The target is a tetratricopeptide repeat protein from Glycomyces.

Target sequence: MRYENITDDQIAAFIDSDARPRQIPEETRRLRDAEEMLALKDPLGALQFLAPLLRDHPDHPDVMLVAARAYFKSAQLNRALELTEKMVEANPADFYARLLLGRTLQRMGRAEEARGHLRMVNEIAE

Starting nanobody, numbered sequentially rather than by an antibody scheme: QVQLVESGGGLVQAGGSLRLSCAASGFTSSILITAWYRQAPGKQRELVAAITSFGLTWYADFVKGRFTISRGNAKNTVYLQMNSLSVEDTAVYYCATAATTSGGRLSATWGQGTQVTVSS

Predicted starting complex, target first:
């Protein structure tokens, strides 16, 4: 959906580090607010902001990553695993997605699988 | 966090085309908006075009359909395709992003700029 009332001032204020524009696009606001909820240690709150994004943009890389982080932090490990596996399949060199996948497997008690992924993270970062 | 590298600037004759690239690195948070600004000597910096991470675009009136902002196949690359260039487009072009910080606030990151010079 396009937002026809986005203005130069709103975009400039959005780029400005202190900006609080009234009318940023809804999808952008939701992703921002979800990230804020994670920073406030409220992963369930983050998932509430993400729900429409997960429905309407299920393959968007940023949506998947923020959701996987929220699922991980709220101990919904099967959901975190599903998203991180999808992300790694889409981009095998995505070291951050693979790191989260490995840590998710560790928390699930699947240590052998986790070691494989975490070893690959070190190789990608080199 | 996010580092921006602009490329694609240079000298071009009036009526020509250039494609600017903005490559972002440092993946600690979501990039929400990427914008191109320009600044000519003695003038104020002005917004040229912007694109959200979801693909919504905005263009300044002076663009008049000549420029197109787009996201590349690479996740963190944004392009500005500039056609039908005129001397009035001569400026330093800056890429800028808005992203969330780990503290939940928006933070802007600016590139160093790339010179575009249009000769008559």
């Amino acid at each position: 959906m396009r937002y026809e009332n986005i203005t130069d001032d709103q975009i400039a204020a959005f780029i400005d580090s202190d900006a609080r524009p009234r009318q940023i696009p809804e999808e952008t606001r939701r992703l921002r607010d979800a990230e804020e909820m994670l920073a406030l240690k409220d992963p369930l709150g983050a998932l509430q902001f993400l729900a429409p994004l997960l429905r309407d943009h299920p393959d968007h890389p940023d949506v998947m990553l923020v959701a996987a982080r929220a699922y991980f932090k709220s101990a919904q490990l099967n959901r975190a695993l599903e998203l991180t596996e999808k992300m790694v399949e889409a981009n095998p060199a995505d070291f951050y997605a693979r790191l989260l996948l490995g840590r998710t497997l560790q928390r699930m008690g699947r240590a052998e699988e986790a070691r494989g992924h975490l070893r690959m993270v070190n190789e990608i970062a080199e | 966090q996010v580092q921006l590298v602009e490329s694609g600037g240079g000298l071009v004759q009036a009526g020509g085309s250039l494609r600017l690239s903005c490559a972002a690195s440092g993946f600690t948070s979501s990039i929400l908006i990427t914008a191109w600004y320009r600044q000519a000597p003695g003038k104020q910096r002005e917004l040229v075009a912007a694109i959200t991470s979801f693909g919504l675009t905005w263009y300044a009136d002076f663009v008049k359909g000549r420029f197109t902002i787009s996201r590349g196949n690479a996740k963190n690359t944004v392009y500005l395709q500039m056609n039908s260039l005129s001397v009035e487009d001569t400026a330093v072009y800056y890429c800028a992003t808005a992203a969330t910080t780990s503290g939940g606030r928006l933070s802007a990151t600016w590139g160093q700029g790339t010179q575009v010079t249009v000769s008559s």

Every structure here, and every gain, loss or lack of change, is computed rather than measured.

The first step is Ala35→Gly/Leu56→Ser. In the binder, Ala35 of CDR1 has no steady contact, while Leu56 of CDR2 rests against target Tyr3 and Pro25. The change is predicted to help, and this variant becomes the baseline, the design to build on. The pose shifts: Gly35 grazes target Phe14, Ser56 only brushes target Pro25, and binder Thr52 settles against that proline. The smaller residues may let the nanobody seat better, though neither can be credited alone.

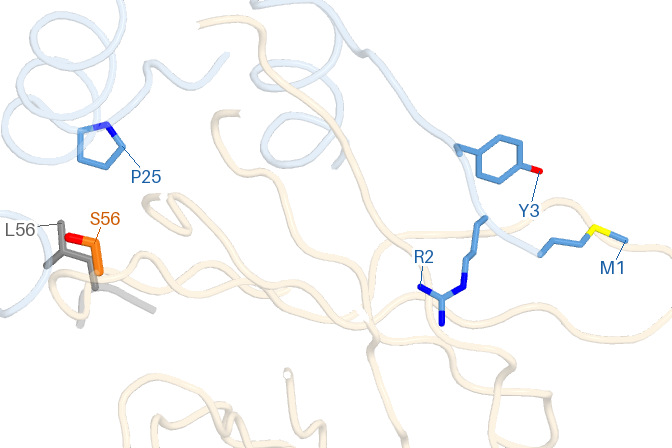
Leu56→Ser, with the old side chain gray, the new one orange, and target Met1, Arg2, Tyr3 and Pro25 blue. Each close-up shows one of several predicted models, with close polar atoms joined by dashes; the discussion ignores those that don't recur across predictions.

Next comes Phe54→His/Ala108→Tyr. Binder Phe54, in CDR2, nestles among target Glu27, Thr28, Leu31, Leu53, His57, His60 and Val63; Ala108, in CDR3, has no steady partner. The variant is predicted to bind far less tightly than the baseline. It cannot be placed reliably, so new contacts are unknown, but a smaller, more polar ring probably suits the pocket's leucines and valine poorly.

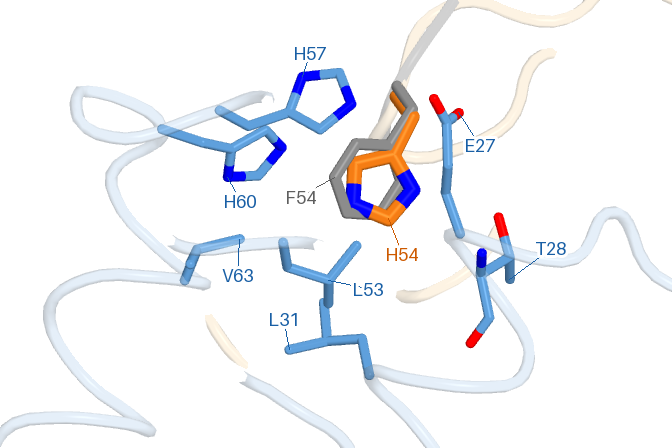
Phe54→His overlaid on the baseline pose, among target residues including Leu31, Leu53, His57 and Val63.

Phe54→Asn/Leu106→Val replaces the same ring and shortens a CDR3 leucine that lies against target Arg32. Compared with the baseline, this binder shows a large loss of predicted affinity. No dependable pose emerges. A short amide would leave much of the pocket empty, and valine may reach the arginine less well.

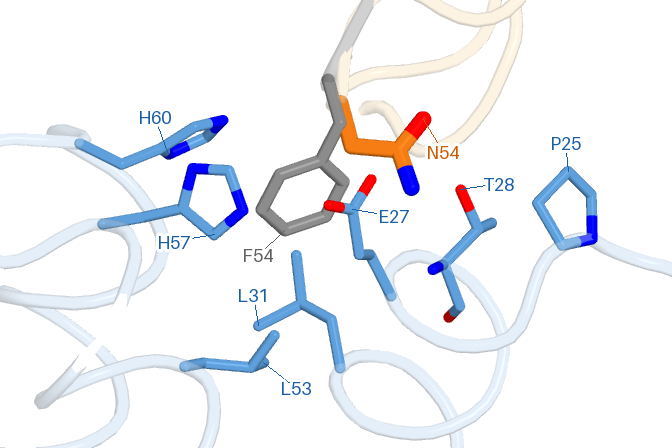
Phe54→Asn superposed on the baseline pose, near target Glu27, Thr28, Leu31 and His60.

The following step is Ser30→Gly/Phe54→Leu/Trp58→Tyr. Besides the pocket residue, it alters CDR1 Ser30, which hydrogen-bonds to target Glu35 and touches target Asp62, and CDR2 Trp58, which here just skims target Arg22. Relative to the baseline, the replacements greatly weaken the modelled association, and the pose is uncertain. Leucine is hydrophobic but lacks the flat ring, glycine removes a hydroxyl, and tyrosine is smaller than tryptophan; any of these could contribute.

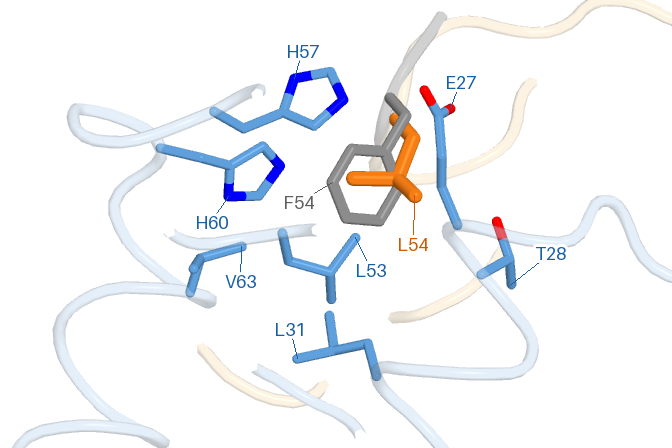
Phe54→Leu laid onto the baseline pose, with target Leu31, Leu53, His60 and Val63.

Phe54→Asp/Ala108→Lys puts charges at the pocket position and at the contact-free CDR3 alanine. In this variant, the predicted interaction is much weaker, and no clear binding arrangement is found. Stripping water from a carboxylate to bury it beside leucines is costly, and target Glu27 may also repel it.

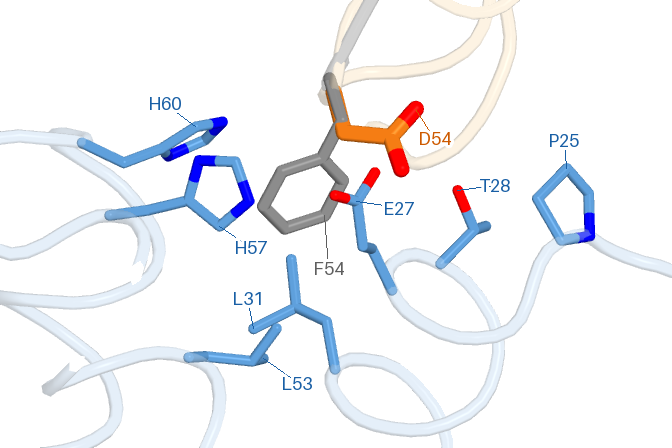
Phe54→Asp overlaid on the baseline pose, beside target Glu27, Leu31, Leu53 and His57.

Tyr59→Lys/Ala98→Ile changes a CDR2 tyrosine with no steady contact and a CDR3 alanine that touches target Ile11. The computation suggests that this helps, and both replacements enter the baseline. Lys59 has no regular partner either, but in a shifted pose Ile98 reaches target Ile6, Ile11 and Phe14. Fuller coverage of that hydrophobic patch is a plausible reason, although the step does not isolate it.

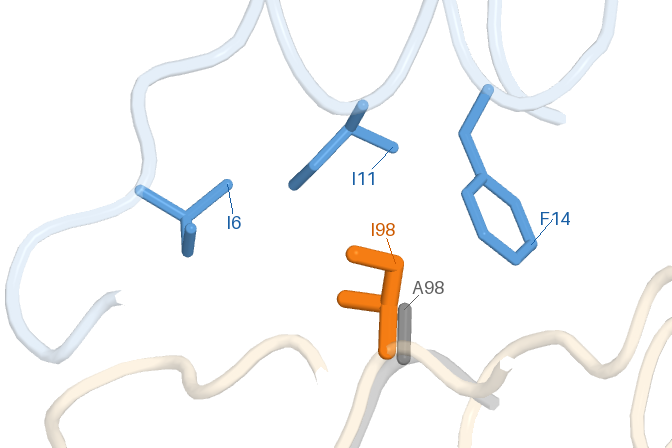
Ala98→Ile with target Ile6, Ile11 and Phe14.

Lys59→Tyr/Thr100→Val restores the tyrosine at that noncontacting position and replaces a CDR3 threonine that leans on target Glu35 and hydrogen-bonds to it. The variant is expected to bind about as tightly as the baseline, which stays as it is. Tyr59 makes no steady contact, and Val100 still meets the glutamate without the hydrogen bond. Valine has nearly the shape of threonine, so shape may matter more here than the hydroxyl.

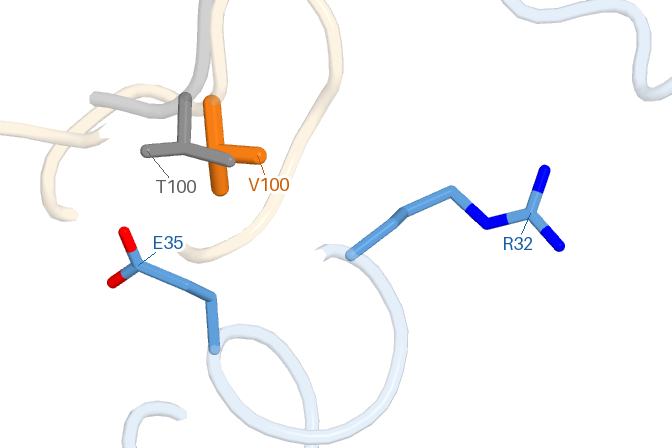
Thr100→Val with target Arg32 and Glu35.

Ile98→Ala/Thr100→Val/Gly103→Ser lies wholly in CDR3. Beforehand, Ile98 covers the hydrophobic patch, Thr100 bonds to target Glu35, and Gly103 grazes target Ala39. Against the baseline, this binder shows a gain in predicted affinity, and all three replacements are carried forward. The pose shifts, with Val100 against target Arg32 and Glu35, and Ser103 lightly touching target Ala39 and Leu40. Ala98 has no steady contact, binder Leu32 leaves target Thr28, and binder Leu106 leaves target Arg32. Valine may suit the aliphatic stems of its charged neighbours, but with so much lost, the contacts do not readily explain the gain.

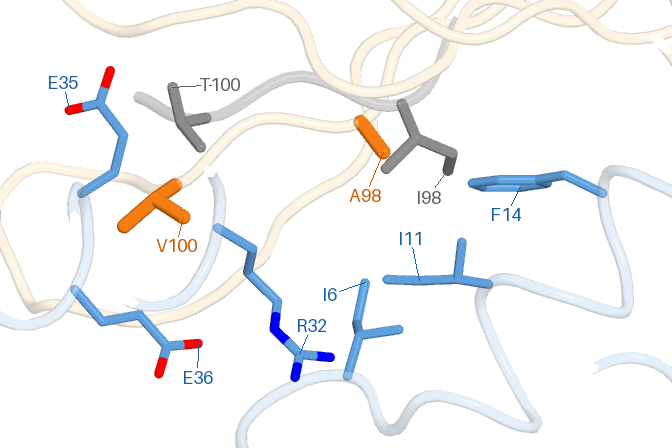
Thr100→Val and Ile98→Ala with target Ile6, Ile11, Phe14, Arg32, Glu35 and Glu36.

Ser53→Tyr/Phe54→Arg alters adjacent CDR2 residues: Ser53 makes a backbone hydrogen bond to target His60, and Phe54 still fills its pocket. Relative to the baseline, the pair sharply weakens the computed association, leaving no trustworthy pose. Arginine would bring charge into a partly hydrophobic recess, and tyrosine may crowd the loop beside it.

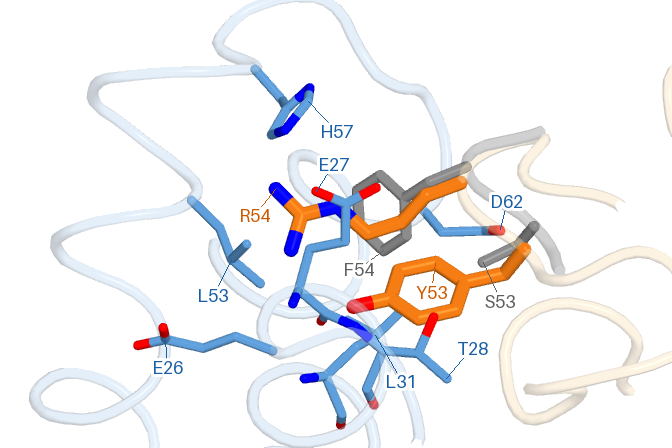
Ser53→Tyr/Phe54→Arg superposed on the baseline pose, near target Glu27, Leu31, His57 and Asp62.

Phe54→Met/Arg105→Tyr exchanges the pocket ring along with a CDR3 arginine that has no steady partner in the baseline. In this variant, the modelled interaction is greatly weakened, and the binder's placement is unresolved. If methionine is responsible, a flexible hydrophobic chain is probably no substitute for a rigid aromatic ring.

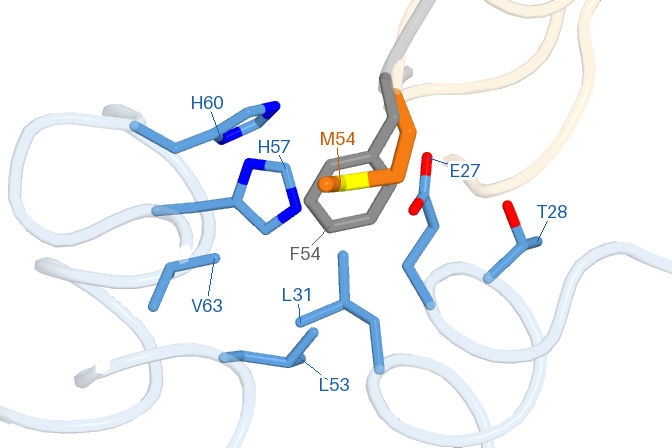
Phe54→Met laid onto the baseline pose, among target Leu31, Leu53, His57, His60 and Val63.

Phe54→Leu/Trp58→Tyr revisits two replacements, this time with binder Ser30 intact. Phe54 occupies the pocket, and Trp58 now lies against target Ile15 and Pro25. The change is predicted to hurt badly. There is no reliable pose to inspect, but the loss does not require removing the serine, and reduced packing at either aromatic position could account for it.

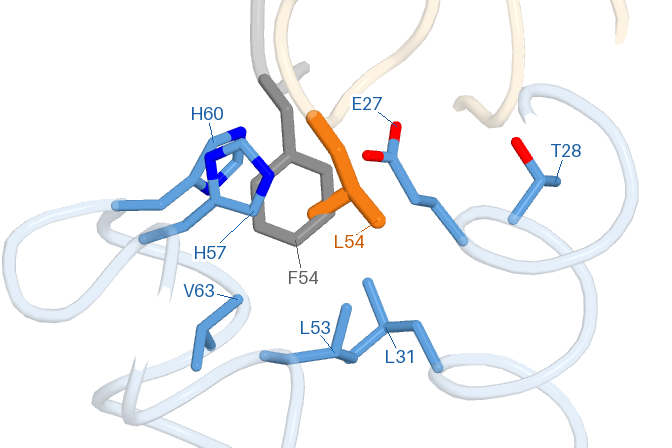
Phe54→Leu with target Glu27, Thr28, Leu31, Leu53, His57, His60 and Val63.

Trp58→Tyr/Val100→Glu replaces the tryptophan spanning target Ile15 and Pro25, and the valine beside target Arg32 and Glu35. The complex is predicted to be far less tight than the baseline, and its geometry is uncertain. Tyrosine may cover the nonpolar surface less well, while the new glutamate could be repelled by target Glu35 despite the nearby arginine.

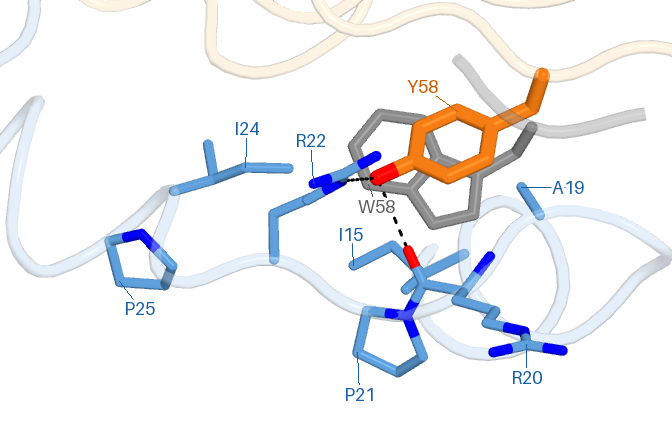
Trp58→Tyr with target residues including Ile15, Arg22, Ile24 and Pro25.

Ile33→Val/Trp58→Tyr/Val100→Glu takes that same pair and also trims CDR1 Ile33, another contact of target Ile15. Compared with the baseline, the binder again shows a large loss of computed affinity, with no settled pose. The pair already does this without the valine, so the step says little about position 33.

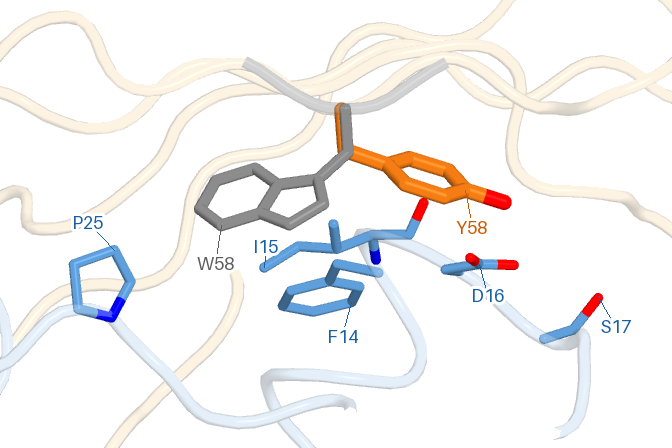
Trp58→Tyr overlaid on the baseline pose, near target Phe14, Ile15 and Pro25.

Leu32→Asp/Gly104→Tyr changes a CDR1 leucine resting on target Leu31 and Arg32, and a CDR3 glycine that brushes target Glu36 and Ala39. Relative to the baseline, it greatly weakens the predicted association. The binder adopts a different pose, where Asp32 touches target Thr28 and forms a salt bridge with target Arg32, while Tyr104 lies against target Arg29 and hydrogen-bonds to target Asp33. These new contacts apparently do not repay the loss of the leucine's packing and the former fit.

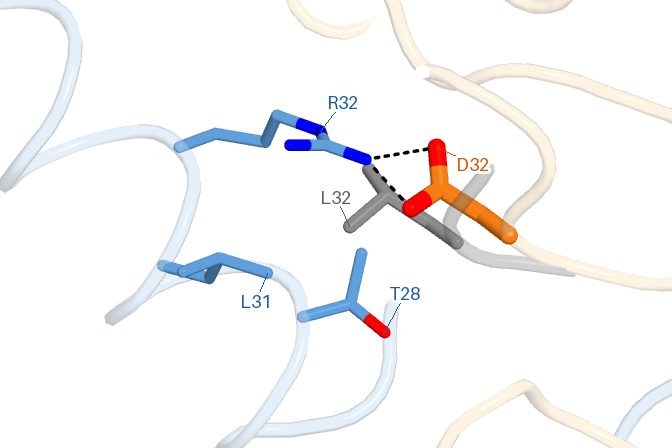
Binder Leu32→Asp with target Thr28, Leu31 and Arg32.

Ser53→Tyr/Ser56→Asp/Arg105→Tyr involves the serine whose backbone bonds to target His60, a serine just reaching target Pro25 and Glu27, and the unengaged CDR3 arginine. In this variant, the interaction is expected to be much weaker, and no pose is well defined. Bulk at position 53 or an acid near target Glu27 could be responsible, but the effects cannot be separated.

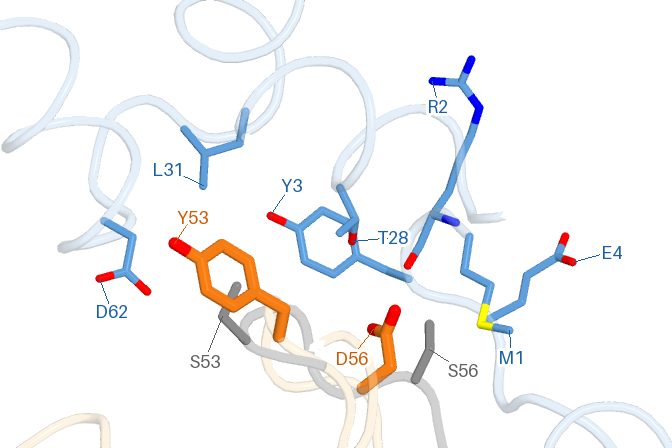
Ser53→Tyr and Ser56→Asp with target residues including Tyr3, Thr28, Leu31 and Asp62.

The best design overall comes from the eighth step. It differs from the start by Ala35→Gly/Leu56→Ser/Tyr59→Lys/Thr100→Val/Gly103→Ser and is predicted to bind far better, with a confidently modelled interface.

Its sequence is: QVQLVESGGGLVQAGGSLRLSCAASGFTSSILITGWYRQAPGKQRELVAAITSFGSTWKADFVKGRFTISRGNAKNTVYLQMNSLSVEDTAVYYCATAAVTSSGRLSATWGQGTQVTVSS

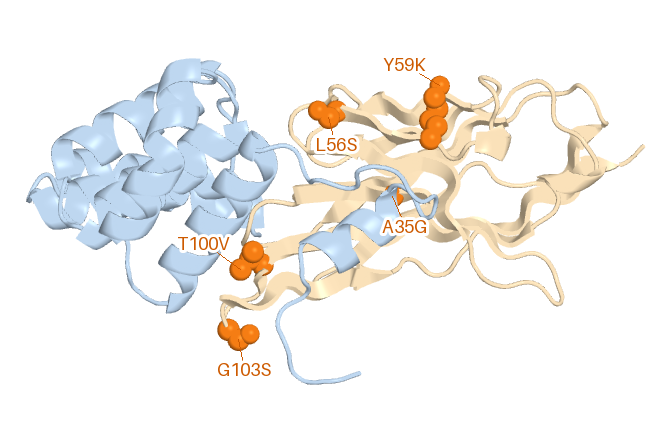
The whole final complex, with the target pale blue, the binder pale orange, and side chains that differ from the start as orange spheres.

The predictions favor, above all, phenylalanine at binder position 54, in the pocket formed by target Glu27, Thr28, Leu31, Leu53, His57, His60 and Val63. Every variant lacking it fares far worse, although each also carries another replacement. Around it they favor hydrophobic binder residues: Leu32 on target Leu31 and Arg32, Ile33 on target Ile15, Trp58 on target Ile15 and Pro25, and framework Leu47 on target Phe14. Small polar residues supply the hydrogen bonds, from Ser30 to target Glu35 and from the Ser53 backbone to target His60. Binder position 100 suits a compact, uncharged valine or threonine, small residues at 35 and 56 do well together, and position 98 need not be large.

The changes to avoid, on the evidence of these combined replacements, are losing the phenyl ring at binder position 54, shrinking Trp58, adding bulk at 53, and placing acids at 32, 56 or 100.